# A nanobody against the PLAT domain of Clostridium novyi phospholipase C

This site on the PLAT domain of Clostridium novyi phospholipase C posed a mixed chemical problem. Acidic loops lay beside an exposed hydrophobic patch and a β-strand, so a binder had to cover nonpolar surface while replacing the water around carboxylates and backbone groups. All structures and binding effects described here, however plausible, were computed rather than measured.

Target sequence: NGLMVVIKTANEIAAGTDDYVYFGIERKDGTVQEWTLDNPGNDFEANQEDTYILKIKKPSIKFSDINRMWIRKANFTPVSDDWKVKGIKVIADGSVQYEKQINKWIHGNEKYYIN

Starting nanobody: EVQLVESGGGVVQPGGSLRLSCAASGFTISTGAMYWYRQAAGIERELIASISKKGRTYYVDSVKGRFTISRDNSENTMYLQMNSLRAEDTGLYYCARRKLNHDGEVTRPGDDKNYWGQGTLVTVSS

Predicted starting complex, target first:
Amino acid sequence: NGLMVVIKTANEIAAGTDDYVYFGIERKDGTVQEWTLDNPGNDFEANQEDTYILKIKKPSIKFSDINRMWIRKANFTPVSDDWKVKGIKVIADGSVQYEKQINKWIHGNEKYYIN
Amino acid sequence: EVQLVESGGGVVQPGGSLRLSCAASGFTISTGAMYWYRQAAGIERELIASISKKGRTYYVDSVKGRFTISRDNSENTMYLQMNSLRAEDTGLYYCARRKLNHDGEVTRPGDDKNYWGQGTLVTVSS
């Protein structure tokens, strides 16, 4: 009935972040949605895999409706807590629809398109 | 309904101390970051201290070493201990909580990112 994302933080010292992390989509019709990725407990610790169920008011979303996808970090303070992302899976329509190994640092308030 | 209520402000001499409280309702303070801002007359609100979900703290240089942010999760209350107060610390002190977008709503530039309290006044008189 929506999107699920699975994000792996790299297994490196200080790879995690306390900063805000968002997942966003742009649909082919041009509409944009963005969710705060926030579960109970600590998110985005080094070597941690985090799973997020993204609520969508429609009964379902088809992966084919999506034009662009991204992750975005926003600084908690004026000082960035940079985050190294190992990879992401996007689950829609009952299965994994997209998977990407990222292996990059996300700095500052950077927006990183995964497709 | 999210509410934040500051208290503990007052008039104090330079070098004095105050402890501000921010009582939160409608959410659990430990589930995300909390902030203290202050606003002096004629100046935009400025971030002065924050505490992350994990308990990491941040202070601007002008208050570092003098102010201490903390929280008591059992009372759902954040605190700001202010020591060695100076005339330039005079202002209206706000606590804030970042709004969380769990429902995929579009956020526009310029939209207020925080829930705010109504503020508590601190006056450091010379």
């Amino acid at each position: 009935n929506g999107l699920m994302v699975v994000i792996k933080t790299a297994n490196e010292i200080a790879a995690g972040t306390d900063d805000y992390v968002y997942f966003g989509i742009e649909r082919k019709d041009g509409t944009v949605q963005e969710w705060t990725l926030d579960n109970p407990g600590n998110d985005f610790e080094a070597n941690q895999e985090d799973t997020y169920i993204l609520k969508i008011k429609k009964p379902s979303i088809k992966f084919s409706d999506i034009n662009r996808m991204w992750i975005r970090k926003a600084n908690f303070t004026p000082v960035s807590d940079d985050w190294k992302v190992k990879g992401i899976k996007v689950i829609a329509d009952g299965s994994v629809q997209y998977e990407k190994q990222i292996n990059k640092w996300i700095h500052g308030n950077e927006k990183y398109y995964i497709n | 309904e999210v509410q934040l209520v500051e208290s503990g402000g007052g008039v104090v001499q330079p070098g004095g101390s105050l402890r501000l409280s921010c009582a939160a309702s409608g959410f659990t303070i430990s589930t995300g970051a909390m902030y203290w801002y202050r606003q002096a007359a004629g100046i935009e609100r400025e971030l002065i201290a924050s505490i992350s979900k994990k308990g990491r703290t941040y202070y601007v240089d002008s208050v570092k070493g003098r102010f201490t942010i903390s929280r008591d999760n059992s009372e759902n209350t954040m605190y700001l201990q202010m020591n060695s107060l100076r005339a330039e610390d005079t202002g209206l002190y706000y606590c804030a909580r970042r709004k969380l977008n769990h429902d995929g709503e579009v956020t526009r530039p310029g939209d207020d990112k925080n829930y705010w309290g109504q503020g508590t006044l601190v006056t450091v008189s010379s």

Numbering is sequential along each chain, and residues belong to the nanobody unless marked as the target's. Each design was built on the best one so far, called the reference, and compared with it.

## The binding loops and their margins

Design 1 was p.Thr31His+p.Lys54Ser. Thr31 had grazed target Asp38, while Lys54 had formed salt bridges with target Asp18 and Glu45 and hydrogen bonds to nearby backbone. The pair came out behind in the prediction, with no reliable binding mode. Losing a positive charge among acids was a likely cause, though neither substitution was tested alone.

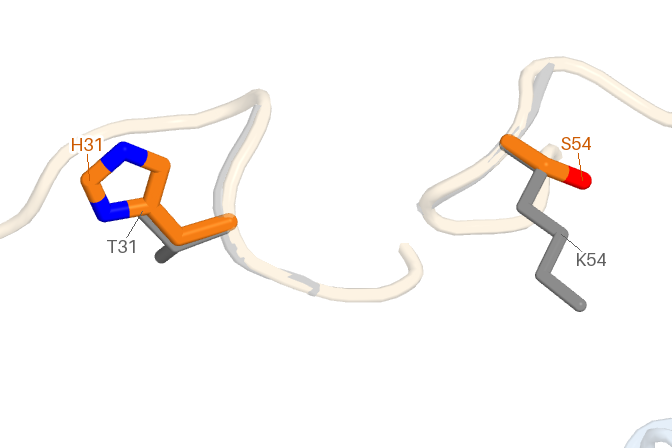
p.Lys54Ser+p.Thr31His, with the old binder laid onto the new pose, old side chains gray and new ones orange; target residues, otherwise blue, are too distant to appear. Only one of the repeated predictions is pictured each time, with dashes for its possible hydrogen bonds; the description keeps to bonds found in a majority of the models.

Design 2, p.Arg108Asp, reversed a CDR3 charge that had no lasting partner on the target. It came out behind, and its placement was uncertain. The contacts offered no explanation.

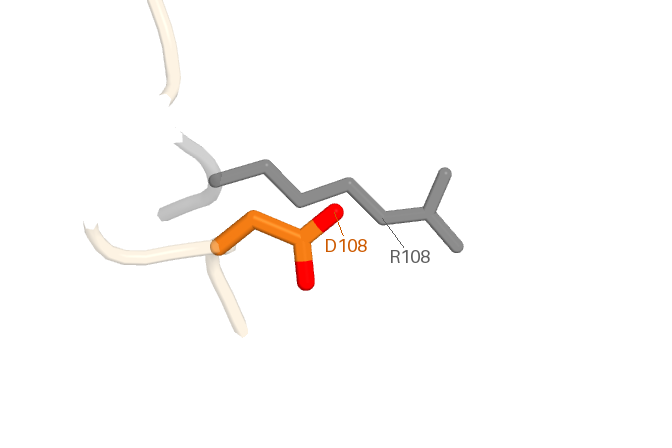
p.Arg108Asp, with no target residue near enough to draw.

In design 3, p.Arg98Pro replaced an arginine resting against target Tyr20. The prediction put it behind the reference and gave no dependable complex. Proline restricts the backbone, which may have mattered in this version of the nanobody.

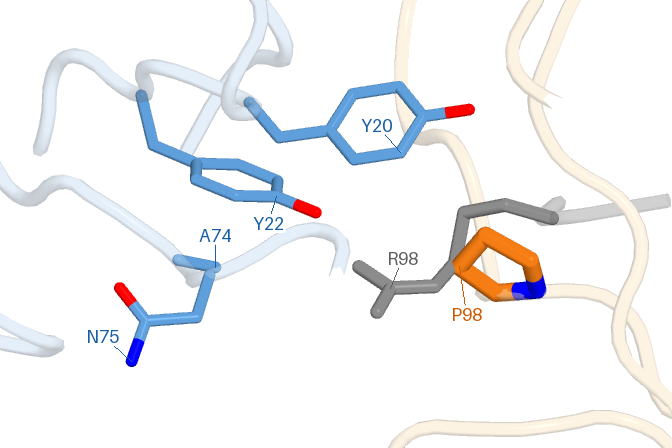
p.Arg98Pro beside target Tyr20, Tyr22, Ala74 and Asn75.

Design 4 combined p.Asn101Trp+p.Gly104Tyr. Asn101 had hydrogen-bonded to target Glu34 and Thr36, and Gly104 had brushed the same strand. This design came out behind. Its contacts could not be assigned, but two bulky rings plausibly hindered the loop's approach to the strand.

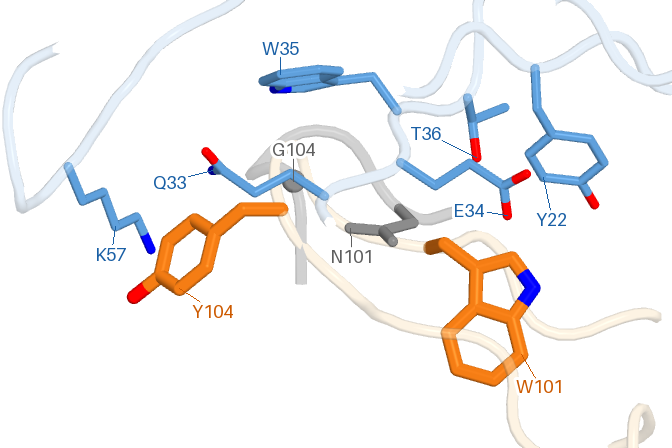
p.Asn101Trp+p.Gly104Tyr with target Tyr22, Gln33 to Thr36, and Lys57.

## CDR2 and the acidic loops

Design 5 carried p.Ile51Trp+p.Lys53Asn. Ile51 had only skimmed target Phe76, whereas Lys53 had paired with target Asp38 and Asp43 and bonded to the backbone of target Asn39 and Gly41. It fell behind in the prediction, without a settled pose. Asparagine cannot form salt bridges, although the large tryptophan may also have contributed.

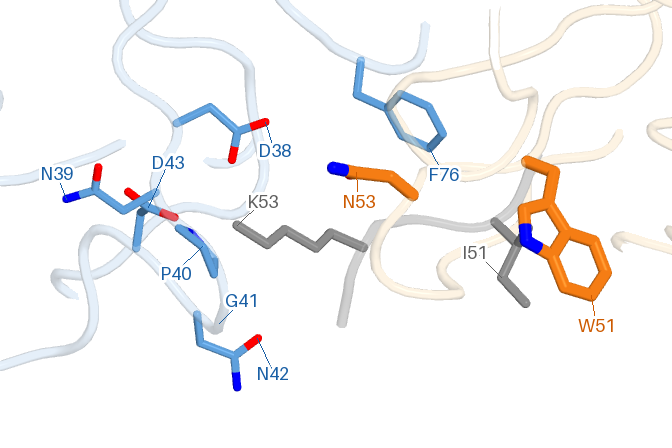
p.Lys53Asn+p.Ile51Trp with the target's Asp38 to Asp43 loop and Phe76.

Design 6, p.Lys54Arg, exchanged the lysine bridging target Asp18 and Glu45 for another cation. It came out behind and could not be placed with confidence. The charge was unchanged, so the reason remained unclear.

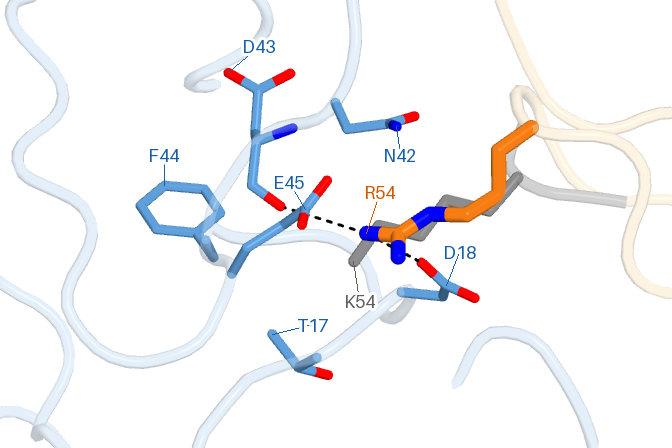
p.Lys54Arg among target Thr17, Asp18 and Asn42 to Glu45.

## CDR3 and CDR1, from the strand to the hydrophobic patch

Design 7 was p.Asp103Tyr+p.Gly104Leu. Asp103 had lightly touched target Trp35 and Lys55, and Gly104 had lain just within reach of target Gln33 to Trp35. The prediction left it behind, with no trustworthy pose. Added bulk or the loss of glycine's flexibility may have disturbed the loop.

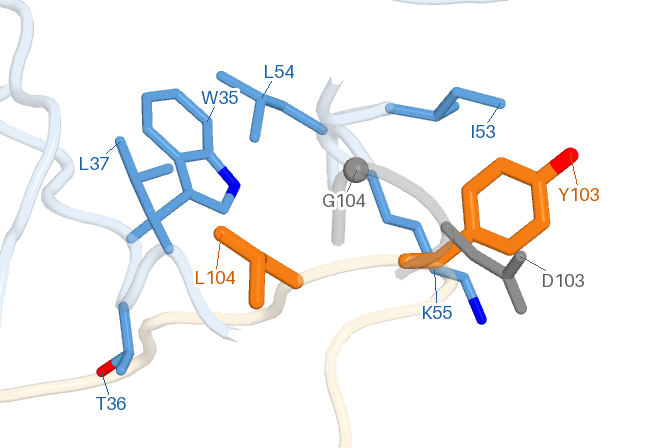
p.Gly104Leu+p.Asp103Tyr near target Trp35, Leu37 and Lys55, with the old binder laid onto the new pose.

In design 8, p.Ala33Gly removed a methyl group that had packed against target Phe76. It came out ahead in the prediction and became the reference. Gly33 hardly met the ring, and Asp103 gained a salt bridge with target Lys57. Extra room or flexibility may have let the binding loops settle differently.

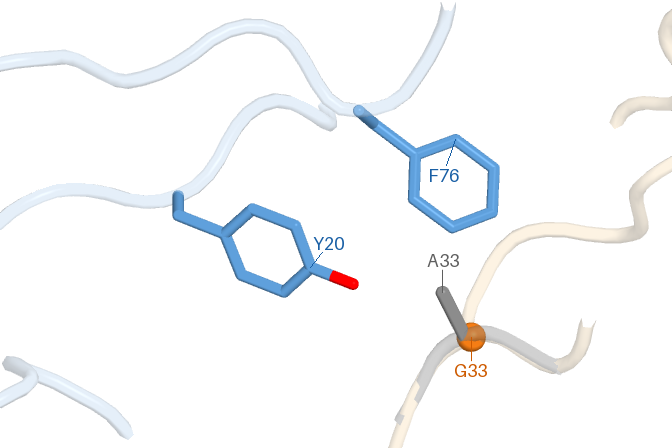
p.Ala33Gly beside target Tyr20 and Phe76.

Design 9 brought p.Arg98Pro+p.Arg108Asp into the Gly33 background. Arg98 had leaned on target Tyr20, and Arg108 had lacked a steady partner. The result was about level with the reference and was not kept. Pro98 still packed against target Tyr20, Asp108 stayed unengaged, and Arg56 gained a salt bridge with target Asp19. The earlier cost of these substitutions apparently depended on the surrounding sequence.

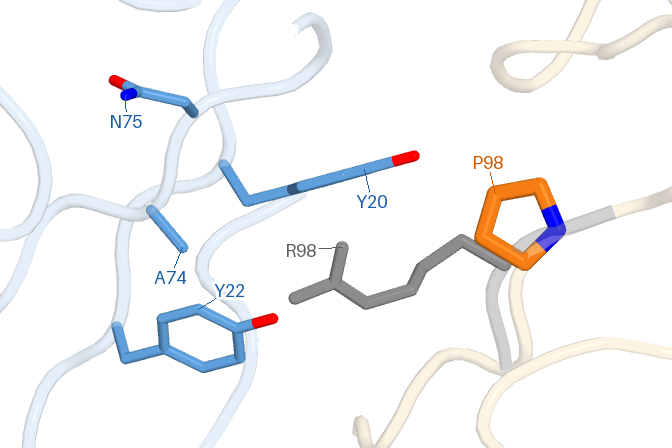
p.Arg98Pro with target Tyr20, Tyr22, Ala74 and Asn75.

Design 10, p.Ile29Val+p.Arg108Asp, changed two residues without persistent target contacts. It came out ahead, and both substitutions were carried forward. Neither new residue engaged the target, and Asp103 lost its contacts with target Lys57. The contacts did not explain the gain, and neither substitution could be credited alone.

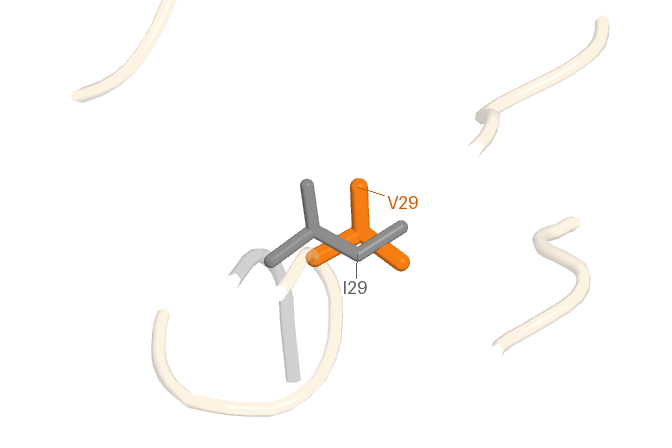
p.Ile29Val, with no target residue close enough to show.

Design 11 introduced p.Asn101Glu+p.Asp103Leu. Asn101 had bonded to target Glu34 and Thr36, and Asp103 had formed a salt bridge with target Lys55. In the prediction it came out behind. Leu103 packed against target Leu37 and made backbone hydrogen bonds to target Trp35 and Lys55, but Glu101 scarcely reached target Thr36. The new contacts probably did not repay the lost strand pairing at position 101.

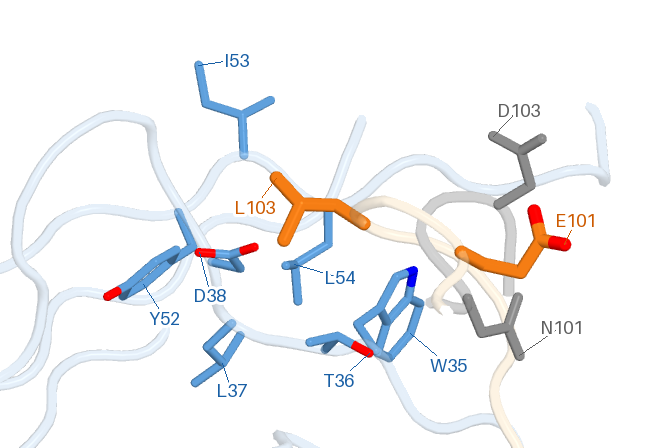
p.Asp103Leu+p.Asn101Glu near target Trp35 to Asp38 and Tyr52 to Leu54, with the old binder laid onto the new pose.

## CDR2 and CDR3 across the loops and strand

Design 12 was p.Lys54Tyr+p.Arg56Ile. Lys54 had paired with target Asp18 and Glu45, and Arg56 with target Asp18 and Asp81. It came out far behind in the prediction, and no credible complex emerged. Removing both cations probably left this acidic cluster without countercharges.

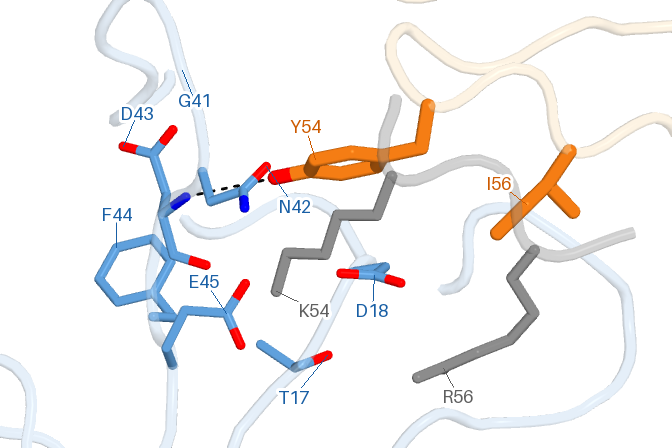
p.Lys54Tyr+p.Arg56Ile with target Thr17, Asp18 and Gly41 to Glu45.

In design 13, p.Asn101Gly+p.Gly104Asp altered the asparagine bonded to target Glu34 and Thr36 and a glycine whose backbone bonded to target Gln33. The design finished behind the reference. Gly101 kept the backbone bonds to target Thr36 but lost the bond to target Glu34, while Asp104 engaged target Gln33 and Lys57. Elsewhere, Lys53 and Lys54 lost some packing. Either the missing amide or a less flexible position 104 could have been responsible.

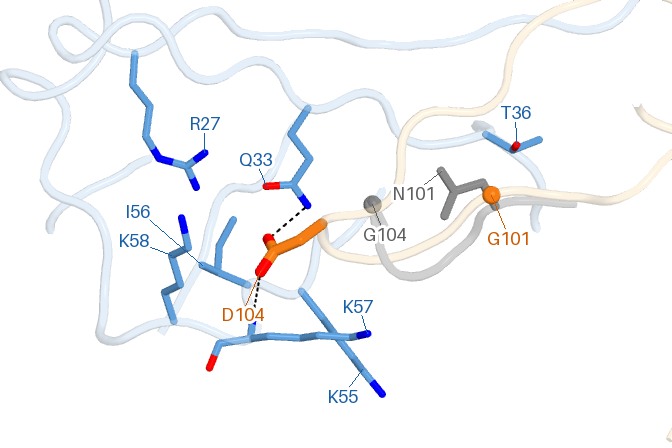
p.Gly104Asp+p.Asn101Gly with target Gln33, Thr36 and Lys55 to Lys58.

Design 14, p.Lys53Ser, shortened the side chain that had reached target Asp38 and Asp43. The prediction placed it behind. Ser53 made no stable contact, although CDR3 gained packing against target Thr36 and Lys57. This single substitution suggested that the acidic loop favored lysine's reach and charge.

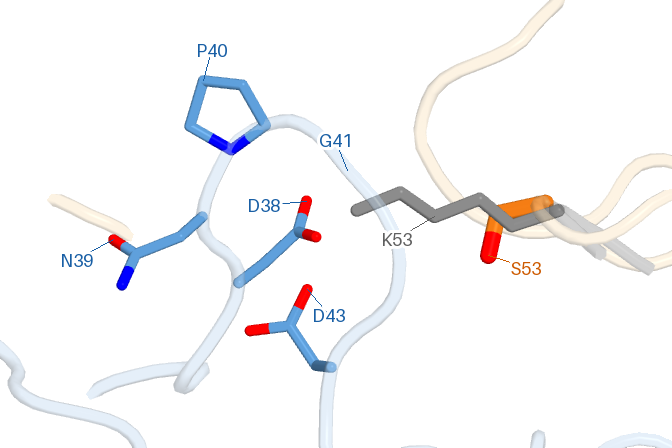
p.Lys53Ser facing target Asp38 to Gly41 and Asp43.

Design 15 joined p.Lys54Arg+p.Asp103Gly. Lys54 had bridged target Asp18 and Glu45, while Asp103 had paired with target Lys55. It came out ahead in the prediction and became the reference. Arg54 kept the salt bridge to target Asp18 but not to target Glu45. The Gly103 backbone bonded to target Gln33 and Glu34, and Leu100 and Asn101 gained packing against target Thr36 and Tyr22, respectively. Glycine probably let CDR3 lie closer along the strand.

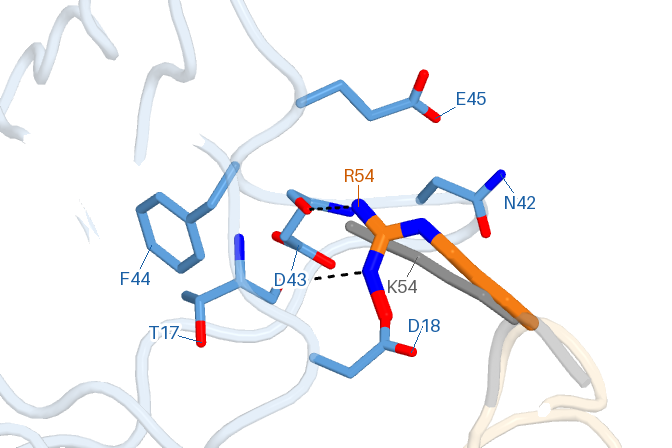
p.Lys54Arg beside target Asp18, Asn42, Asp43 and Glu45.

Design 16 was p.Tyr58Thr+p.His102Leu. Tyr58 had covered target Thr77 and Pro78, while His102 had only glancing contact with target Glu34, Trp35 and Lys55. This pair came out far behind, with its binding mode unresolved. Loss of ring packing against proline was a plausible cause, but an effect of Leu102 could not be excluded.

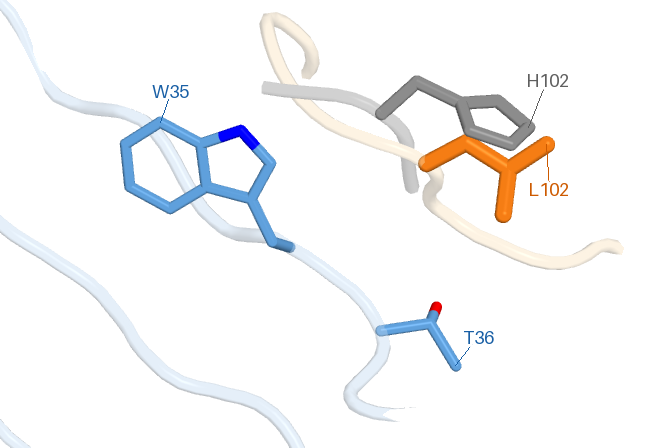
p.His102Leu near target Trp35 and Thr36.

Design 17, p.Arg54Lys, restored lysine where arginine had contacted target Asp18, Asn42 and Asp43. It came out about level in the prediction, so the reference retained Arg54. Lysine regained the salt bridge to target Glu45 and the bond to the backbone of target Thr17. Since either cation served here, the gain in design 15 most likely came from Gly103.

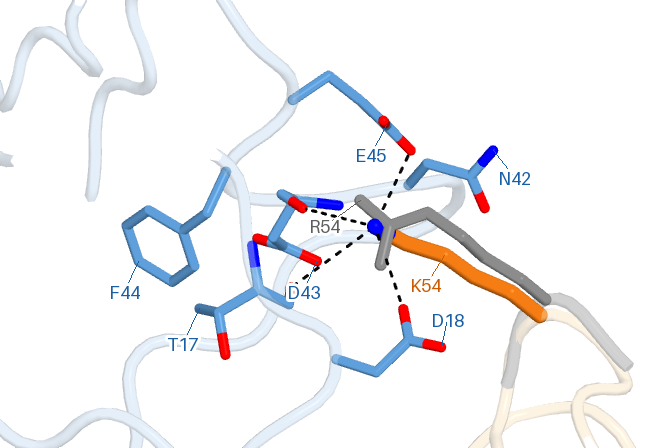
p.Arg54Lys among target Thr17, Asp18 and Asn42 to Glu45.

## The whole interface

The best design was design 15, carrying p.Ile29Val+p.Ala33Gly+p.Lys54Arg+p.Asp103Gly+p.Arg108Asp. It came out far ahead of the starting nanobody in the prediction, and its interface was modelled with moderate confidence.

Final sequence: EVQLVESGGGVVQPGGSLRLSCAASGFTVSTGGMYWYRQAAGIERELIASISKRGRTYYVDSVKGRFTISRDNSENTMYLQMNSLRAEDTGLYYCARRKLNHGGEVTDPGDDKNYWGQGTLVTVSS

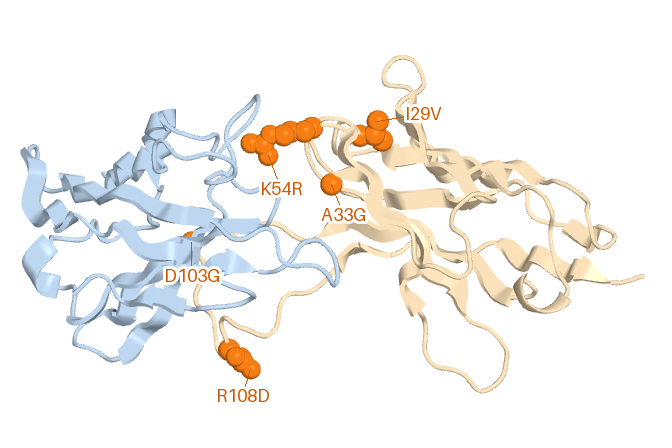
The final complex, with the target pale blue, the binder pale orange and side chains that differ from the start as orange spheres.

The predictions favored long, positive side chains in CDR2: Lys53 for target Asp38 and Asp43, lysine or arginine at 54 for target Asp18, and Arg56 for target Asp18 and Asp81. Arginine matched lysine at 54 only in the later background. The target's Phe76 to Pro78 patch was covered by Tyr35, Leu47 and Tyr58 alongside the small Ser50 and Ser52, although most of these were never varied. At position 33, glycine was preferred to alanine.

Along the target strand, the predictions favored backbone hydrogen bonding from CDR3, with asparagine at 101, glycines at 103 and 104, and Val106 pairing with target Val32. They argued against neutralizing the CDR2 cations, crowding positions 101 to 104 with bulky side chains, or replacing Tyr58 and His102 together. Effects at positions 98 and 108 varied with the rest of the sequence and supported no fixed preference.